Side-chain substitutions in a minibinder against an ADF-H domain

A binder at this site had to cover nonpolar side chains scattered among serines, threonines and charged residues, while giving new partners to the polar groups it shielded from water. The target was an ADF-H domain-containing protein from Agaricomycotina, and the binder was a three-helix design of 66 residues. All structures were modelled, and effects on binding were predicted from them, not measured.

Target sequence: MSRTVDIPQDVLDALKQFRFKNSKGTTAISVKIIKNSLTMAVDEEFEGQSIEEIAEELPENAPRYVLLSHELKHKDGRISYPLLLINWAPTTSPIELMTLHASSLSYFQQVSETAKVLEARDGAEGLTTEAVDEKLLSH

Starting binder: SERERERERELERELGGETFRERIRREQRREMAFLLRQARPFMRAGDEESSAFARLVLRRLAANMQ

This is the structural model for those sequences.
């Protein structure tokens, strides 16, 4: 099934560069939908920020796909950098954007090669280091 | 790289025996059904912006189904 919203090559390239960059610490890239063209676009890249700081910079009234590379410390002391898709979808967002966003989530998952998704519908309160760690450590 | 190999192992654990392609196809079918159901409310809203949006979405979907 192809798609209502297109992901242009520059977005595909940015996602690939993000995924294969060996950044230290927690990093993220956000992607938005442009309603008028029915395309995705890179919104912002985050480095050197906590989960909470990233959450405060996301829009209160617009959805975003946020691909997170999180520096996760395991109980045995090992550090890994798992990918997590944050489905940033505040309930105050315009209904047309929310509709496009919700209907294109799987396409974004396909191109970013992610299956683990954290839902963030209530703004920054739902996006915390504790929530991210819990999601990544659960199965 | 080791980072990428670990991410691939985590992905397979998350899928729990389902292939990634199977997961994505199932989700895409649900999303298509959702989008088609949403077209009616947009047309019924009675304003031109909602109707224009519904028409734009339906045109793109029809093009993709060819």

In the starting model, binder helix 1 met target R19, Y81 and K116, helix 2 followed the target helix from I95 to Q110, and helix 3 reached target L38 and the N-terminus. Each trial was compared with the parent, the best design up to that point.

Trial 1, E27L, underperformed the parent by a wide margin in silico. The helix 2 glutamate had only grazed target S106 and Q109, and leucine packed against S106. Farther away, binder E4 and E6 lost their salt bridges to target R19 and R78. Those losses may have mattered, but the local contacts did not explain them.

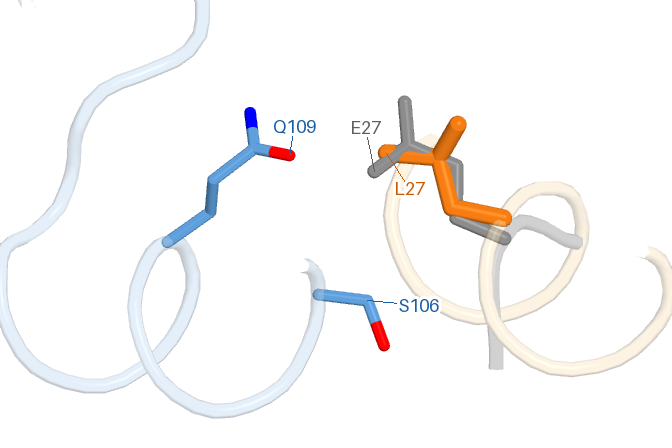
E27L beside target S106 and Q109, with the old side chain gray, the new one orange and target residues blue. Here and below, any dashes link polar atoms that lie close in one sampled model; the discussion ignores those that don't recur across predictions.

Trial 2, R3S/L35T, was predicted to weaken binding greatly. Binder R3 had rested against target N22 and Y81 and hydrogen-bonded to the S23 backbone, while binder L35 had covered target T4 and S103. The variant could not be placed reliably. Both side chains became shorter, and either change could have been responsible.

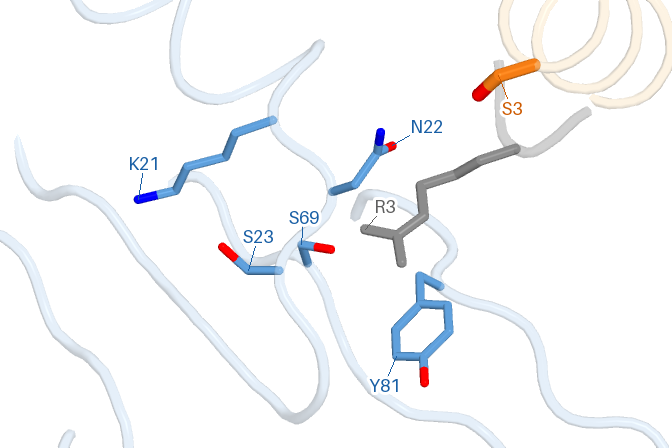
R3S near target N22, S23 and Y81.

Trial 3, L56M, was predicted to strengthen binding and was carried forward. Both side chains packed from helix 3 against target L38. The flexible, unbranched methionine may have fitted that leucine better, though no new contact accounted for the gain.

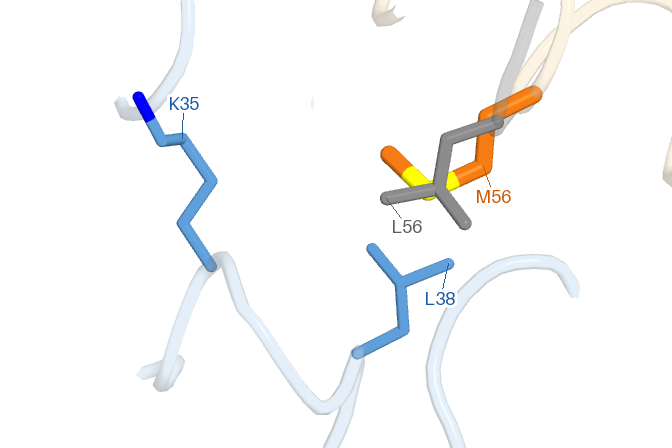
L56M with target K35 and L38.

In trial 4, R7M/Q38I was predicted to diminish binding sharply. Binder R7 had hydrogen-bonded to target S69 and the backbones of R19 and Y81, and had lain against L83. Binder Q38 had touched target T99. No dependable pose emerged. Methionine cannot replace arginine's hydrogen-bond donors, a plausible cost that could not be separated from the effect of Q38I.

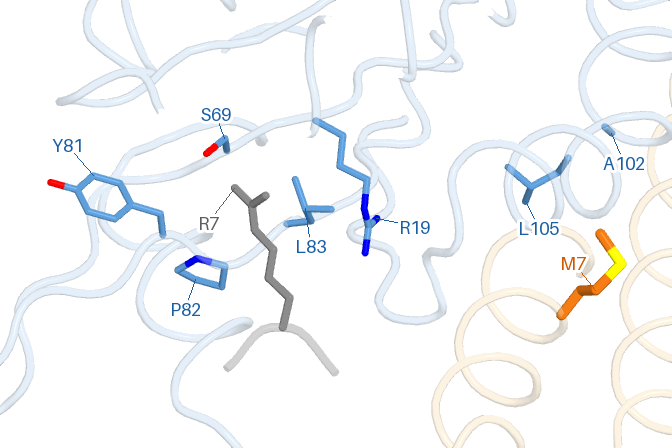
R7M laid onto the parent's pose, near target R19, S69, Y81 and L83.

Trial 5, E4L, heavily underperformed in silico. The helix 1 glutamate had packed against target R19 and F20 and formed a salt bridge with R19. Leucine kept only the contact with target F20, suggesting that nonpolar packing could not replace the charge pair.

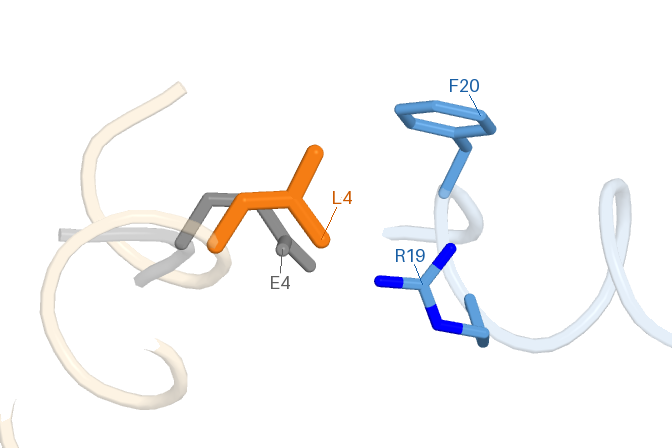
E4L beside target R19 and F20.

For trial 6, R7F/E31L, the prediction was much weaker binding. Phenylalanine could not donate the hydrogen bonds of binder R7, and leucine could not reproduce those from binder E31 to the side chain and backbone of target S106. The pose was too uncertain to read new contacts, and neither substitution was isolated.

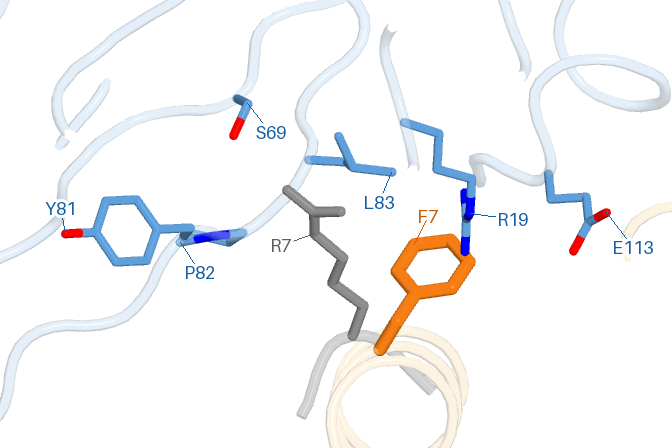
R7F laid onto the parent's pose, among target R19, S69, Y81 and L83.

Trial 7, P41R/A63E, far outperformed the parent in silico, and both substitutions joined L56M. Neither position contacted the target consistently, before or after. However, binder M56 now reached target N36, and binder R60 gained hydrogen bonds to the backbones of target S37 and L38. Proline lacks the amide hydrogen that a helix uses, so replacing it in helix 2 may have helped seat helix 3. A63E could also have contributed.

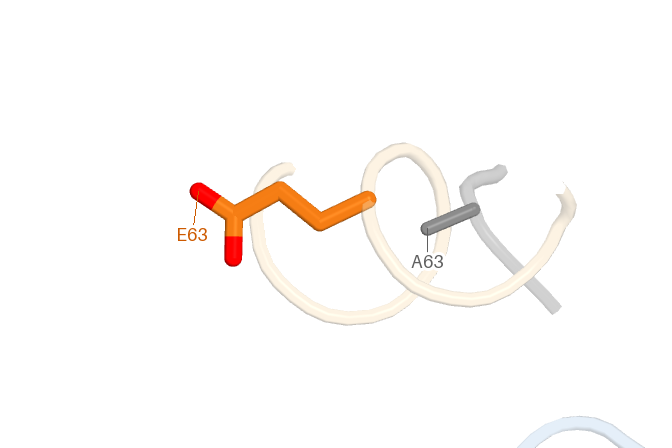
A63E with the old binder laid onto the new pose and no target residue close enough to draw.

Trial 8, F53Y, was predicted to weaken binding substantially. The helix 3 phenylalanine had nestled among target K35, E96 and L100, whereas tyrosine lay against E96 and T99. Binder E4 also lost its salt bridge to target R19. The added hydroxyl may have been costly to bury here.

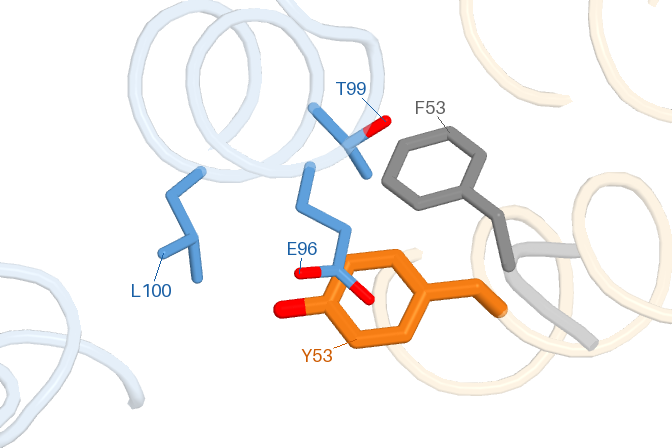
F53Y near target E96, T99 and L100, with the old binder laid onto the new pose.

Trial 9, N64D, left predicted binding about the same and was not kept. Aspartate preserved the hydrogen bond to the target R3 backbone, while its packing moved from target S2 to R3. The contacts gained in trial 7 disappeared without evident cost, so they probably did not explain that improvement alone.

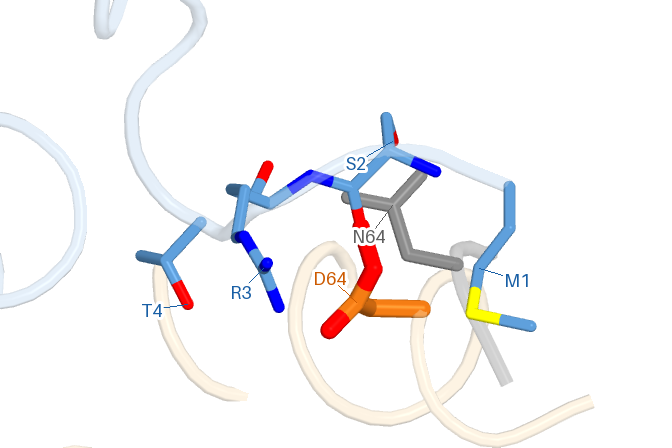
N64D alongside target M1, S2, R3 and T4.

In trial 10, F53H underperformed severely in silico. Histidine touched target I95 in place of K35, E96 and L100. The binder shifted, and its R3 lost contacts with target S23 and Y81. As with tyrosine, a more polar ring seemed ill suited to this patch.

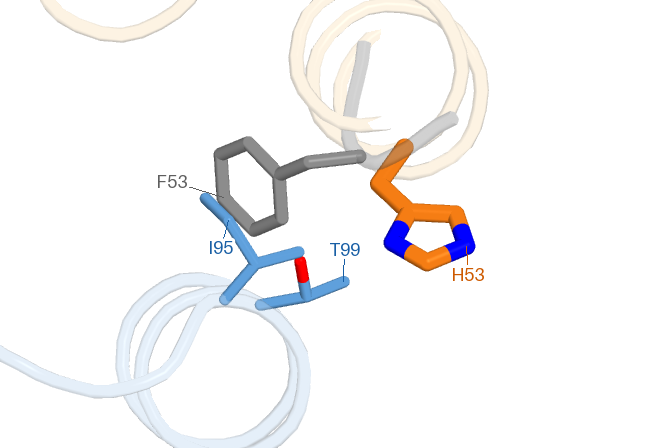
F53H near target I95 and T99, with the old binder laid onto the new pose.

Trial 11, M32T/F53Y, was predicted to diminish binding greatly. Binder position 32 lost a marginal contact with target S2. This time tyrosine kept phenylalanine's packing partners and added a hydrogen bond to the target E96 backbone, while binder F42 lost target T99. F53Y alone had already been costly, leaving the role of M32T unclear.

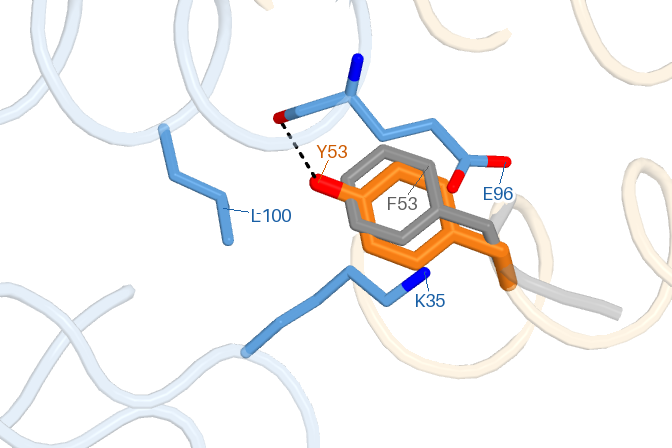
F53Y among target K35, E96 and L100.

With L35K in trial 12, predicted binding was far weaker. Lysine retained leucine's packing against target T4 and S103 and added a hydrogen bond to T4. That bond may not have repaid the cost of partly removing a charge from water.

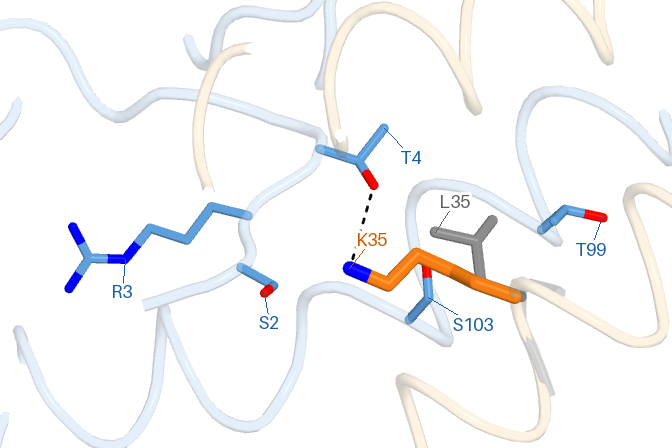
L35K near target T4, T99 and S103.

Trial 13, L61P, greatly underperformed the parent in silico. Both residues merely brushed target T4. Binder R60 gained a salt bridge to target D6 but lost its hydrogen bond to S37, and binder E4 lost its salt bridge. Proline probably disturbed the backbone of helix 3.

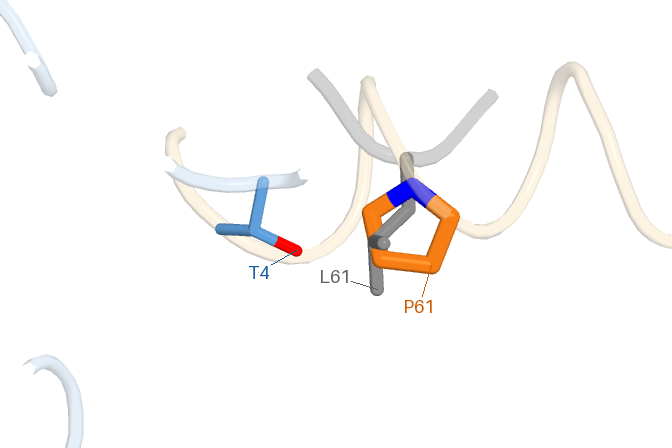
L61P beside target T4.

Trial 14, F42W, was predicted to diminish binding. The helix 2 phenylalanine had covered target I95, E96 and T99. Tryptophan lost I95, and binder F34 lost target A102, suggesting that the larger ring fitted less well along the target helix.

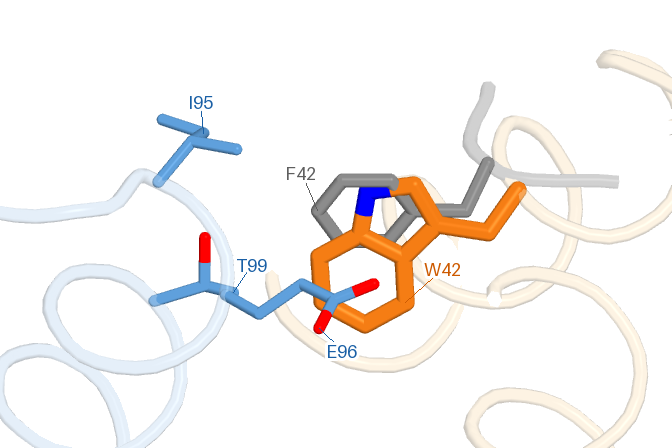
F42W with target I95, E96 and T99.

In trial 15, L35F was predicted to weaken binding by a large margin. Phenylalanine added target T99 and L100 to leucine's partners, but the binder moved, and its R3 lost target N22, S23 and Y81. The extra bulk apparently gained local contact at the expense of the overall fit.

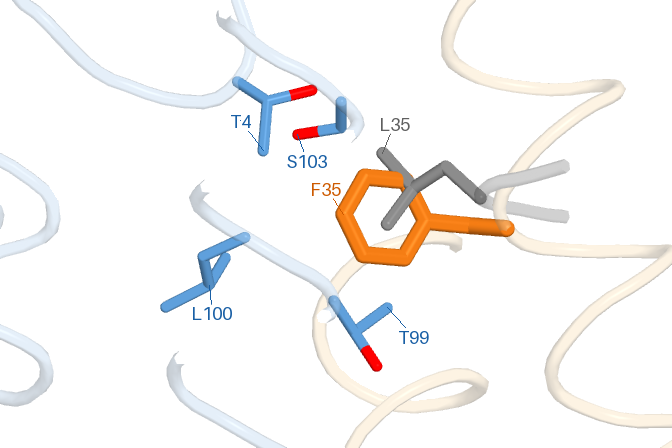
L35F among target T4, T99, L100 and S103.

Trial 16, R3Y/S50K, strongly underperformed in silico. Tyrosine packed against target K21 and N22 without arginine's hydrogen bond to S23. Lysine reached target I95, where serine had only skimmed E96. Salt bridges from binder E4 and E10 to target R19 and K116 disappeared. Neither substitution could be singled out.

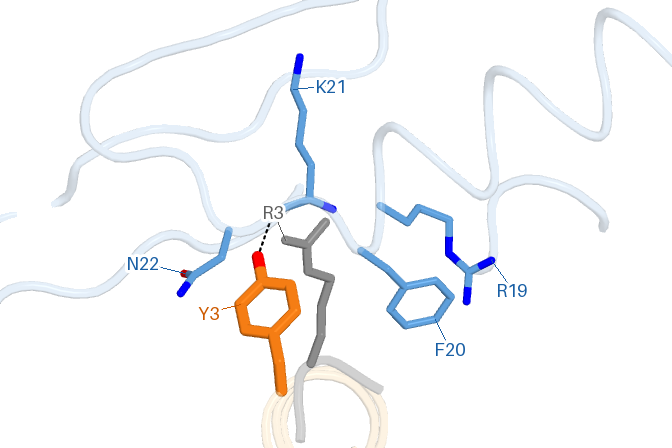
R3Y near target R19, F20, K21 and N22, with the old binder laid onto the new pose.

Trial 17, L61Q, roughly matched the parent in silico and was not retained. Glutamine replaced a glancing contact with hydrogen bonds to target S2 and T4, which perhaps only offset bonds lost to water. Its tolerance suggested that proline's cost here had come from the backbone.

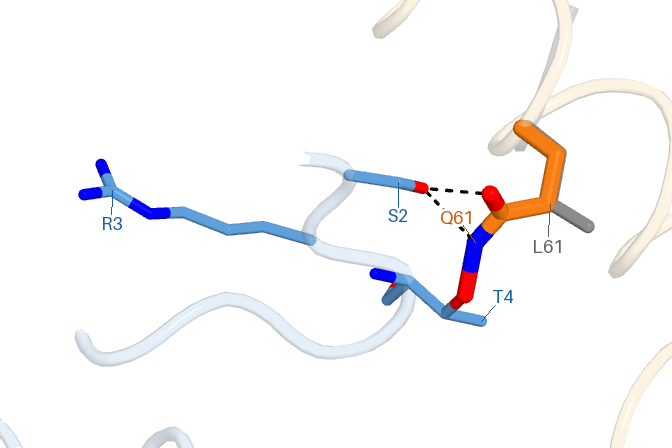
L61Q alongside target S2, R3 and T4.

Trial 18, M65H, made no appreciable difference to predicted binding, and the parent stayed. Neither side chain held a lasting target contact from the end of helix 3, although binder M56 exchanged target N36 for K35.

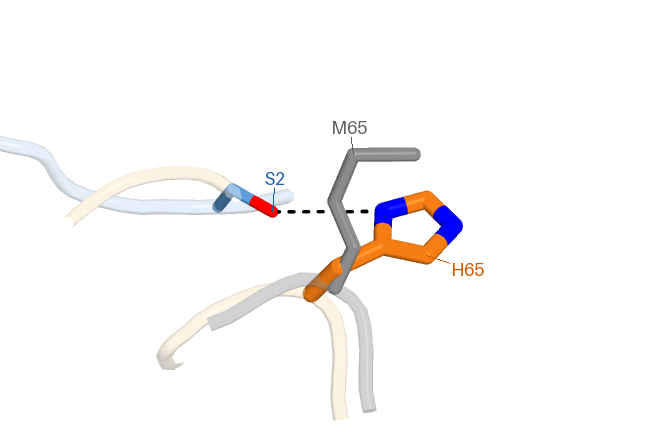
M65H near target S2.

The best design overall was P41R/L56M/A63E. It far outperformed the start in silico, and its interface was predicted with confidence.

Final binder: SERERERERELERELGGETFRERIRREQRREMAFLLRQARRFMRAGDEESSAFARMVLRRLAENMQ

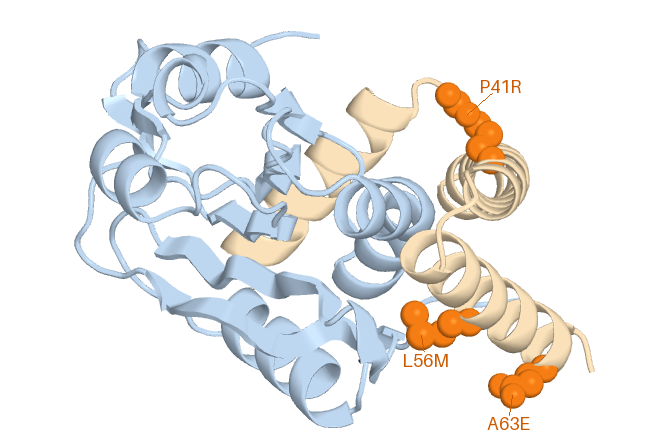
The final complex, with the target pale blue, the binder pale orange and side chains that differ from the start as orange spheres.

The predictions favored a charged helix 1, with glutamate at binder position 4 to pair with target R19. They also supported hydrogen-bonding arginines at binder positions 3 and 7, and glutamate at 31 facing target S106, although these were changed only in paired substitutions. Helices 2 and 3 did best with nonpolar side chains of particular sizes: leucine at 35 against target T4 and S103, phenylalanine at 42 against target I95, phenylalanine at 53 against target L100, and methionine at 56 against target L38. Binder R60 supplied hydrogen bonds to the target backbone but was never varied. Away from the interface, binder R41 and E63 were favored as a pair, while positions 61, 64 and 65 tolerated polar replacements. The predictions argued against proline within these helices, leucine at 4 or 27, charge or extra bulk at 35, a larger ring at 42 and a more polar ring at 53, even where the replacement added a contact.